# Side-chain swaps in a minibinder against a DUF1488 protein

The starting design is a 93-residue minibinder that rests its third and fourth helices against a DUF1488 domain-containing protein from Hyphomicrobiales. All structures and outcomes here are computed predictions, untested by experiment.

Target sequence: MAIAFPNRARSYDETARRIRFLGHDGMFEIRFSMDIDVLTKGPCPAATSERDYLAGFDGLRTQILDVAKRVYGSKRENSIVLKLSDFK

Starting design: SMEEDIKILEPFFEKLAELEAKKGIKKTKKEAKEAIKLLKKYAKTGKASKELKKLLMKFAILRQIYREEFEGDPEFIRALEILEEVLSEAMAQ

The two are predicted to dock like this:
Amino acid sequence: MAIAFPNRARSYDETARRIRFLGHDGMFEIRFSMDIDVLTKGPCPAATSERDYLAGFDGLRTQILDVAKRVYGSKRENSIVLKLSDFK
Amino acid sequence: SMEEDIKILEPFFEKLAELEAKKGIKKTKKEAKEAIKLLKKYAKTGKASKELKKLLMKFAILRQIYREEFEGDPEFIRALEILEEVLSEAMAQ
């Protein structure tokens, strides 16, 4: 059974400074959050707004989902935080 | 081949830098030139430097920001695909 990402929605959680998105492992919904440090300490150091963060997510969606799949494969949890260290 | 890919990517990165310059962002032109230089090195050595990965990620984001500028343009359709492939390959190292 493999995790899939048919729901392309994402949202910025300003308080947590994370971008939330969803994955599905069959019937199970997996909640992902990605630290915006992945963007601001990498390709987009000048990013300062929700619009910038979401554009960064959308531009790197394939790479982010590949990391999400790898982290899910190692932990198999229903709520996962992706950190800068996961992107190396 | 990577050499053919670079020939396709270079005018695409230049176009993205031009679009950035129209918005007053001039550093992207230098970054485009550096990215192409590092891609040529990657083609010769097989190793993607940390700086190359960062620049490819930036241009992938710029691709998304300016996607409407390329809508229906067959010249750049291939460049969009190649950037995705090269970035994925570089990140898999």
């Amino acid at each position: 059974m493999a995790i899939a990402f048919p729901n392309r929605a994402r949202s910025y959680d300003e308080t947590a400074r994370r971008i939330r998105f969803l994955g599905h492992d069959g019937m199970f919904e997996i909640r992902f959050s990605m630290d915006i440090d992945v963007l601001t300490k990498g390709p987009c150091p000048a990013a300062t707004s929700e619009r910038d963060y979401l554009a960064g997510f959308d531009g790197l969606r394939t790479q982010i989902l590949d990391v999400a799949k790898r982290v899910y494969g190692s932990k198999r949890e229903n709520s996962i935080v992706l950190k800068l260290s996961d992107f190396k | 081949s990577m050499e053919e890919d670079i020939k396709i990517l270079e005018p695409f990165f230049e176009k993205l830098a031009e679009l950035e310059a129209k918005k007053g962002i001039k550093k992207t032109k230098k970054e485009a030139k550096e990215a192409i230089k590092l891609l040529k090195k990657y083609a010769k050595t097989g190793k993607a430097s940390k700086e190359l990965k960062k620049l490819l990620m930036k241009f992938a984001i710029l691709r998304q920001i300016y996607r409407e500028e390329f809508e229906g343009d067959p010249e750049f359709i291939r460049a969009l695909e190649i950037l995705e492939e090269v970035l994925s390959e570089a990140m898999a190292q």

On binder helix 3, Lys54 meets the target's loop at Gly42, while Met57 and Ile61 reach both target Pro43 in that loop and Leu60 in a helix. Further along, Arg63, Gln64 and Ile65 face the target's helical surface from Ala55 to Gly59. Binder helix 4 presents Glu84 and Leu87 to the patch formed by target Thr62 and Gln63.

Every swap is made in the binder. Each variant is compared with the baseline, the best design so far.

## Glutamine 64 to asparagine

Problem: What happens when this helix 3 amide is shortened?

Solution: The variant scores far below the baseline. Gln64 lies against target Asp58 and Gly59, but with asparagine no reliable binding arrangement emerges. An amide held closer to the backbone may fit this surface poorly.

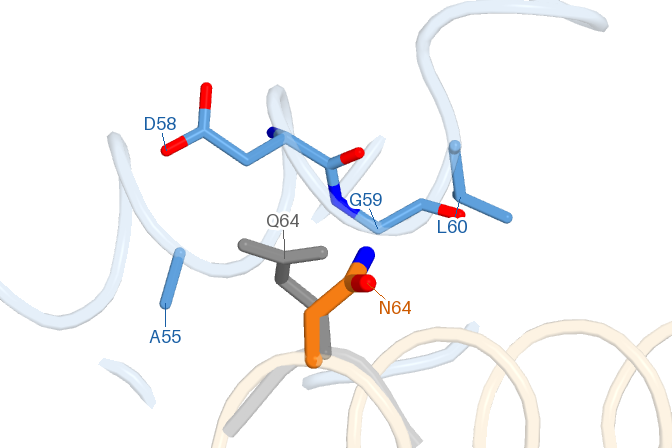
Glutamine 64 (gray) to asparagine (orange), overlaid on the earlier pose, with target Ala55, Asp58, Gly59 and Leu60 in blue. The close-ups each come from a single predicted structure, whose polar contacts are dashed; the text counts only contacts that most of the models share.

## Leucine 87 to histidine

Problem: How does a polar ring fare here on helix 4?

Solution: It is predicted to diminish binding sharply. Leu87 rests against target Gln63, whereas the histidine variant cannot be placed with confidence. The contact may need leucine's nonpolar shape, even though its partner is polar.

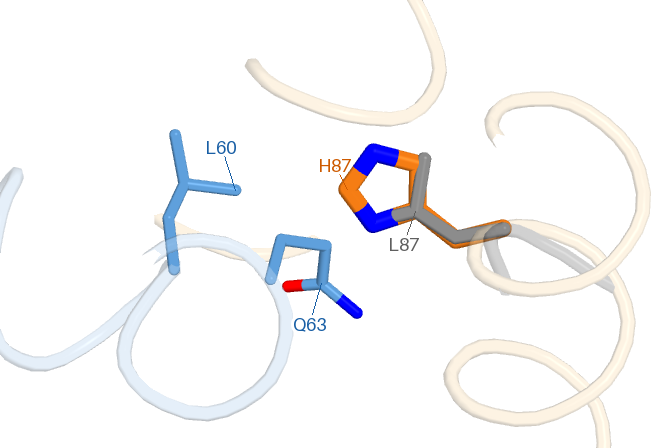
Leucine 87 to histidine, overlaid on the earlier pose beside target Leu60 and Gln63.

## Isoleucine 61 to lysine

Problem: What does a positive charge do at this helix 3 position?

Solution: The calculation strongly disfavors it. Ile61 nestles among target Pro43, Cys44, Gly56 and Leu60. Lysine would probably bury a charge in this largely nonpolar patch, which could explain why the binder's position becomes uncertain.

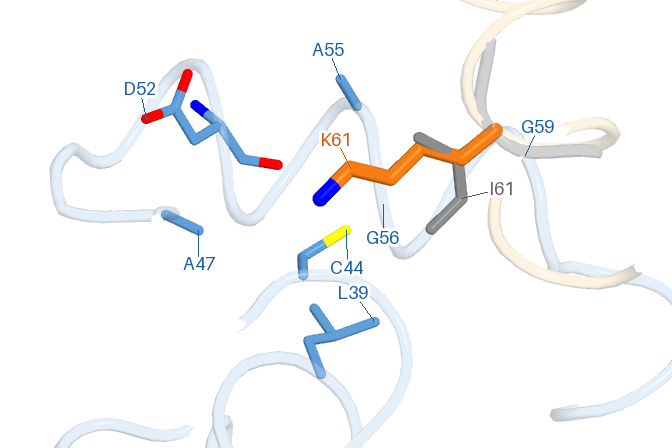
Isoleucine 61 to lysine, overlaid on the earlier pose near target Leu39, Cys44, Asp52 and Gly56.

## Glutamate 84 to tyrosine and methionine 91 to threonine

Problem: How does helix 4 respond to one larger and one smaller side chain?

Solution: This variant is expected to be a much weaker binder. Glu84 hydrogen-bonds to target Thr62 and Gln63, and Met91 only grazes the latter. After the swaps, no dependable complex forms. Tyrosine may be too bulky for those bonds, but neither swap is tested alone.

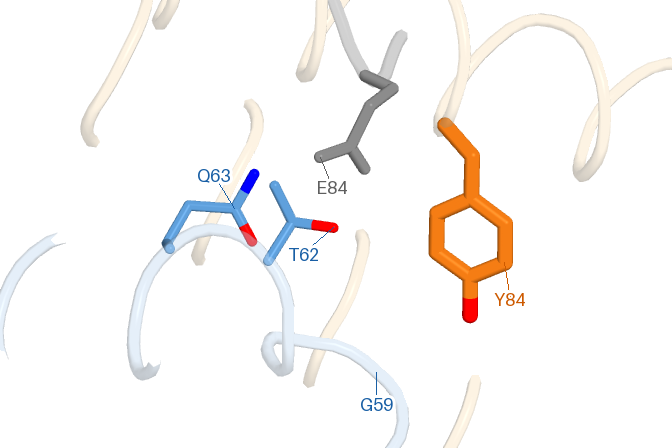
Glutamate 84 to tyrosine, with target Gly59, Thr62 and Gln63.

## Lysine 58 to tyrosine and leucine 87 to threonine

Problem: What follows from a ring on helix 3 and a small polar residue on helix 4?

Solution: The pair scores far below the baseline, leaving the docking unresolved. Lys58 only brushes target Pro43, while Leu87 sits against target Gln63. Losing the leucine is a plausible cause, though tyrosine could also crowd the target's loop.

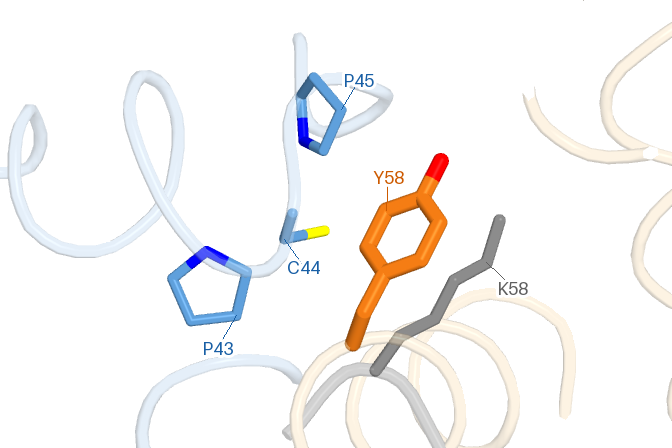
Lysine 58 to tyrosine, with target Pro43, Cys44 and Pro45.

## Methionine 57 to aspartate

Problem: How does a short acid compare with methionine on helix 3?

Solution: Predicted binding diminishes greatly, and the binder finds no clear seat. Met57 spans target Pro43 and Leu60. Aspartate likely lacks the reach, and its charge is costly to shield from water.

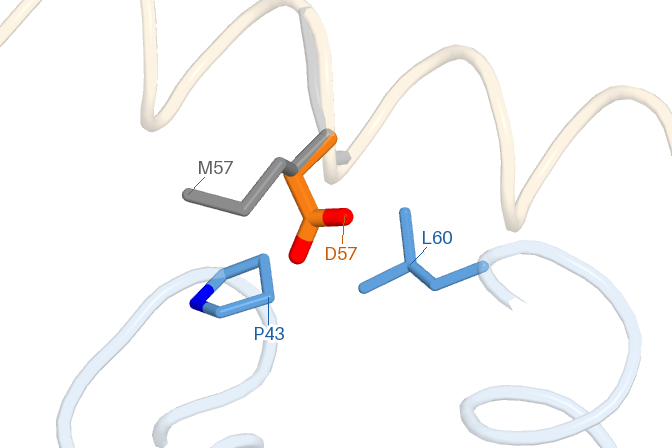
Methionine 57 to aspartate, overlaid on the earlier pose by target Pro43 and Leu60.

## Glutamine 64 to histidine and leucine 87 to glutamine

Problem: What do polar replacements on both helices bring?

Solution: Together they are heavily disfavored by the calculation. Gln64's contacts with target Asp58 and Gly59, and Leu87's with target Gln63, give way to an ill-defined interface. Both positions are sensitive to single swaps, so either could be responsible.

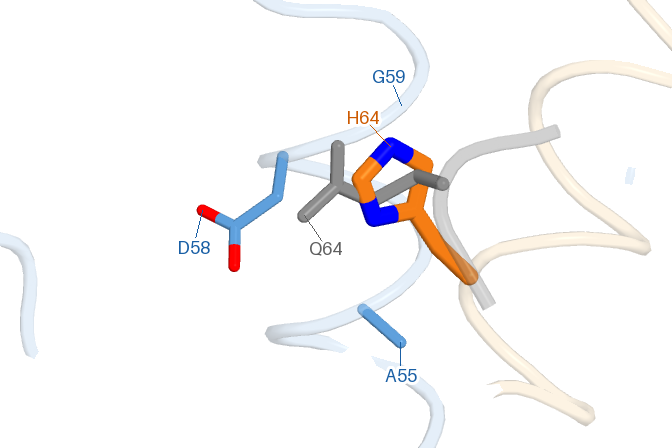
Glutamine 64 to histidine, with target Ala55, Asp58 and Gly59.

## Isoleucine 65 to phenylalanine

Problem: What is the effect of a larger hydrophobic group here on helix 3?

Solution: A far weaker binder is expected. Ile65 leans on target Ala55, and the variant has no trustworthy fit. The rigid ring may need more room than this helical surface offers.

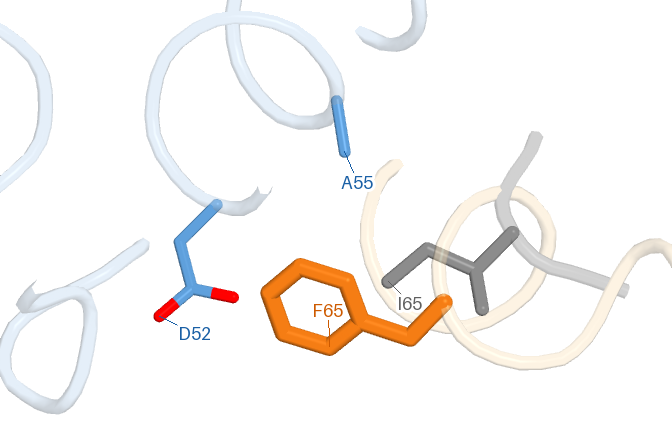
Isoleucine 65 to phenylalanine, with target Asp52 and Ala55.

## Isoleucine 61 to leucine and leucine 87 to threonine

Problem: How does an isomer at 61 combine with threonine at 87?

Solution: The combination scores far below the baseline. Neither position 61's fit between the target's loop and helix nor position 87's contact with target Gln63 can still be assigned. Threonine 87 recurs from an earlier poor pair, which casts suspicion on it without isolating it.

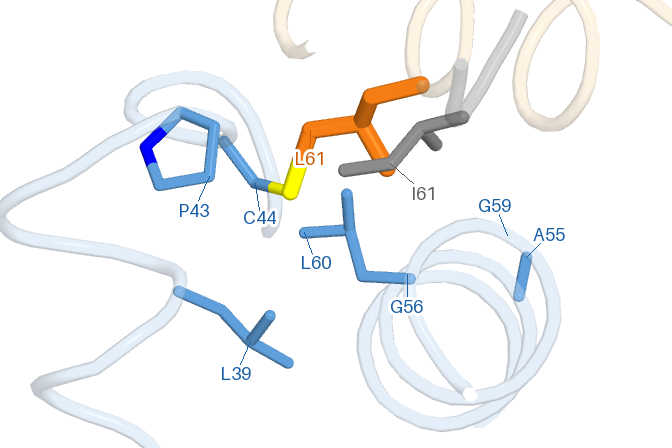
Isoleucine 61 to leucine, with target Pro43, Cys44, Gly56 and Leu60.

## Glutamate 84 to glutamine

Problem: What happens when this helix 4 acid becomes an amide?

Solution: The swap is predicted to boost binding, and the variant becomes the baseline. Glu84 hydrogen-bonds to target Thr62 and Gln63, and Gln84 keeps the Gln63 bond. Binder Met91 now settles against target Gln63, while binder Arg63 loses its bond to the backbone of target Gly59. A neutral amide may be easier to bury while still bonding.

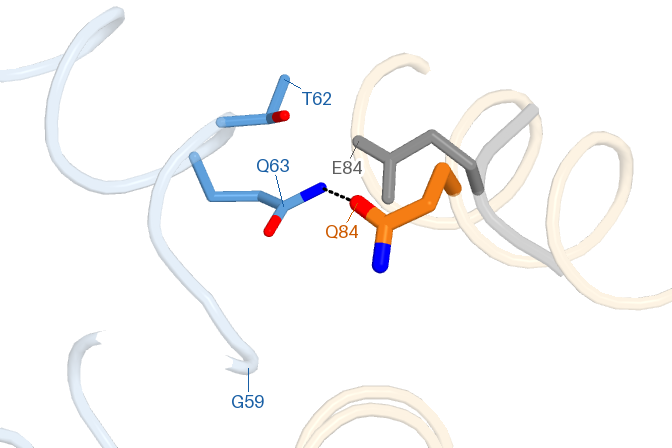
Glutamate 84 to glutamine, with target Gly59, Thr62 and Gln63.

## Isoleucine 61 to leucine and serine 88 to alanine

Problem: How does leucine 61 fare alongside the removal of a helix 4 hydroxyl?

Solution: The calculation strongly disfavors the pair and yields no settled complex. In the baseline, Ile61 fits between target Pro43 and Leu60, and Ser88 hydrogen-bonds to target Gln63. Alanine cannot make that side-chain bond, and leucine branches differently, so either change may matter.

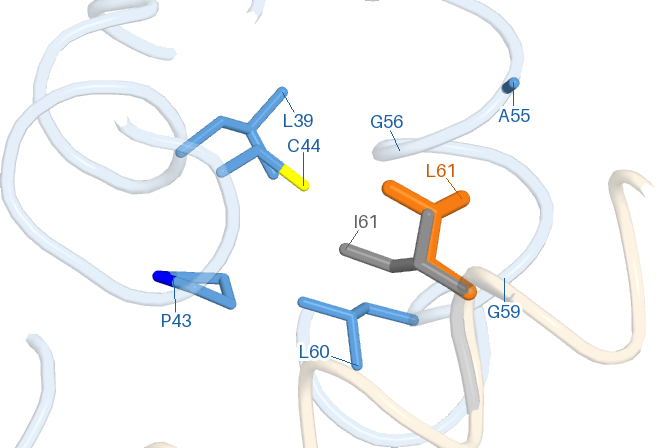
Isoleucine 61 to leucine, overlaid on the earlier pose among target Leu39, Pro43, Cys44 and Leu60.

## Methionine 57 to tryptophan and isoleucine 61 to asparagine

Problem: What comes of a large ring and an amide on adjacent turns of helix 3?

Solution: The result is expected to be a much weaker binder, with no definite orientation. Both original residues cover target Pro43 and Leu60. Tryptophan may overfill that patch, while asparagine may bury unpaired polar atoms.

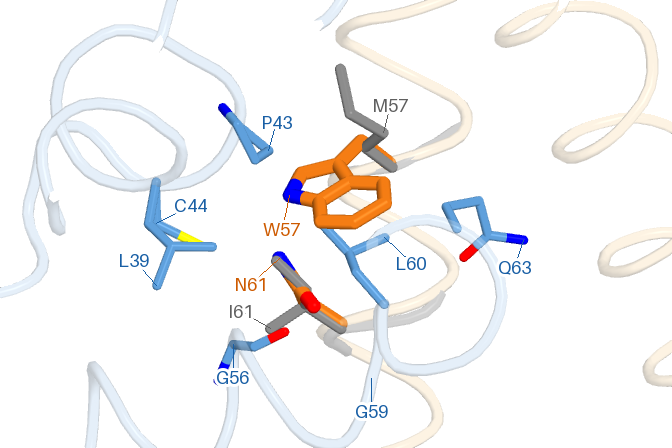
Methionine 57 to tryptophan and isoleucine 61 to asparagine, overlaid on the earlier pose near target Pro43, Cys44 and Leu60.

## Leucine 87 to proline

Problem: How does proline behave in helix 4?

Solution: It scores far below the baseline. Leu87's contact with target Gln63 gives way to an uncertain placement. Proline lacks the backbone hydrogen that helical bonding uses, so it probably distorts the helix.

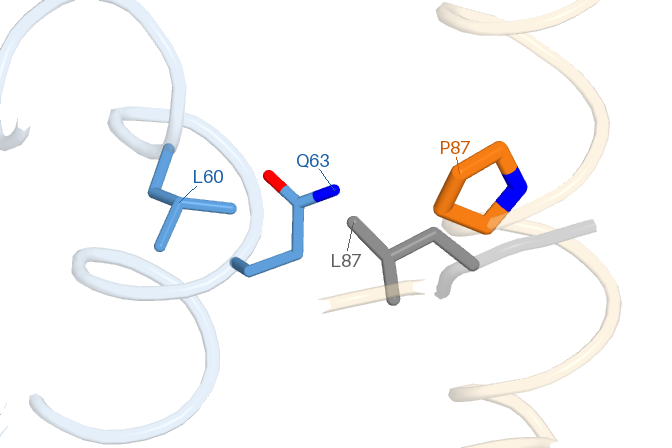
Leucine 87 to proline, with target Leu60 and Gln63.

## Arginine 67 to lysine and leucine 80 to phenylalanine

Problem: What do a different base on helix 3 and a ring on helix 4 do?

Solution: The pair is favored by the calculation, and both swaps join Gln84 in the baseline. Neither old residue touches the target steadily, nor does Lys67. Phe80 skims target Gly59, and binder Lys58 now rests on target Pro43. These modest changes do not clearly explain the gain.

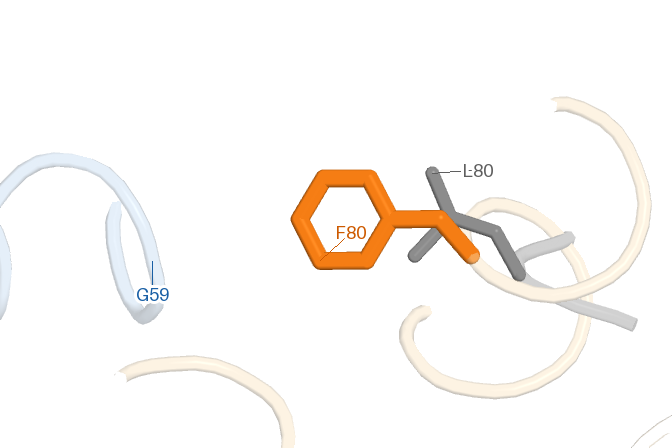
Leucine 80 to phenylalanine, with target Gly59.

## Glutamine 84 to leucine

Problem: How does a nonpolar side chain compare with this helix 4 amide?

Solution: Leucine is predicted to diminish binding severely. In this baseline, Gln84 hydrogen-bonds to target Gln63 and the backbone of target Gly59. Leucine's side chain can do neither, which may be why no convincing complex appears.

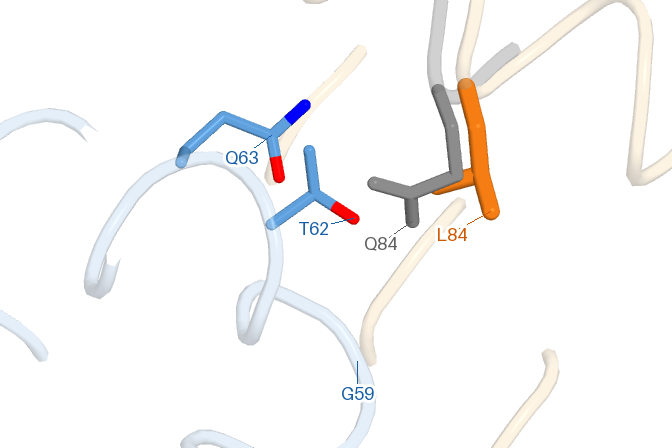
Glutamine 84 to leucine, with target Gly59, Thr62 and Gln63.

## Lysine 54 to arginine and glutamine 64 to glycine

Problem: What happens when helix 3 gains a larger base and loses a side chain?

Solution: The variant scores above the baseline, and both swaps are kept. Lys54 lies against target Gly42 and Pro43, whereas Arg54 contacts Gly42 and hydrogen-bonds to its backbone. Gln64 presses on target Ala55, Asp58 and Gly59, while Gly64 hardly reaches the target.

Binder Ile61 gains contact with target Leu39, and binder Phe80 closes onto target Gly59, although Gln84 gives up its earlier bonds to target Gly59 and Gln63. Glycine may allow a closer approach than asparagine or histidine, but its effect cannot be separated from arginine's.

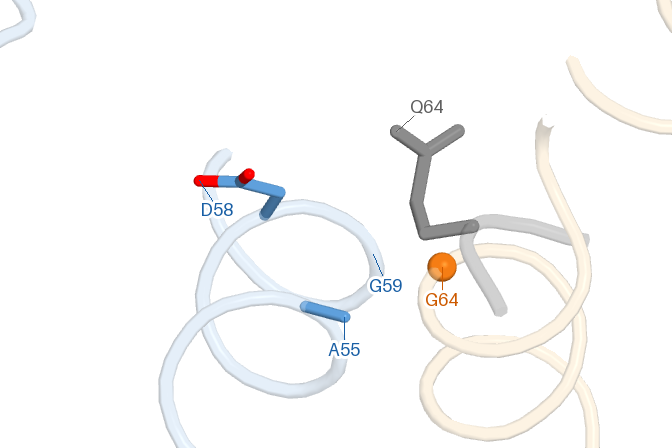
Glutamine 64 to glycine, with target Ala55, Asp58 and Gly59.

## The resulting design

The best design carries glutamate 84 to glutamine, arginine 67 to lysine, leucine 80 to phenylalanine, lysine 54 to arginine and glutamine 64 to glycine. It is expected to be a much stronger binder than the start, and its interface is predicted with confidence.

Final design: SMEEDIKILEPFFEKLAELEAKKGIKKTKKEAKEAIKLLKKYAKTGKASKELKRLLMKFAILRGIYKEEFEGDPEFIRAFEILQEVLSEAMAQ

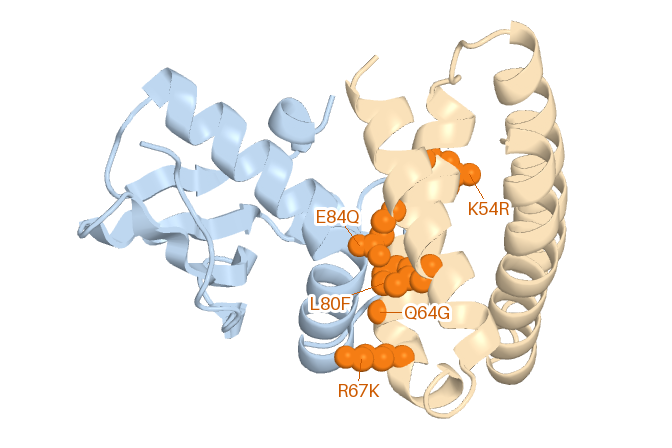
The whole final complex, with the target pale blue, the binder pale orange and side chains that differ from the start as orange spheres.

## What this target wants from a binder

On binder helix 3, the predictions favor a nonpolar core of Met57 and Ile61 over target Pro43 and Leu60, with Ile61 also reaching target Leu39, Cys44 and Gly56. The long side chains of binder Arg54 and Lys58 meet the target's loop, and Ile65 rests on target Asp52. Glycine is favored at 64, at least when paired with Arg54.

On binder helix 4, they favor a neutral amide at 84, which in the final design hydrogen-bonds to target Thr62 and makes a backbone hydrogen bond with target Gln63. Binder Leu87 and Met91 provide nonpolar contact with that same glutamine, and Ser88 hydrogen-bonds to it. Binder Phe80, introduced together with Lys67, covers target Gly59.

Single swaps argue against charge at binder positions 57 and 61, asparagine at 64, phenylalanine at 65, leucine at 84, and histidine or proline at 87. Leucine at 61 and threonine at 87 also look risky, though they are tested only in pairs.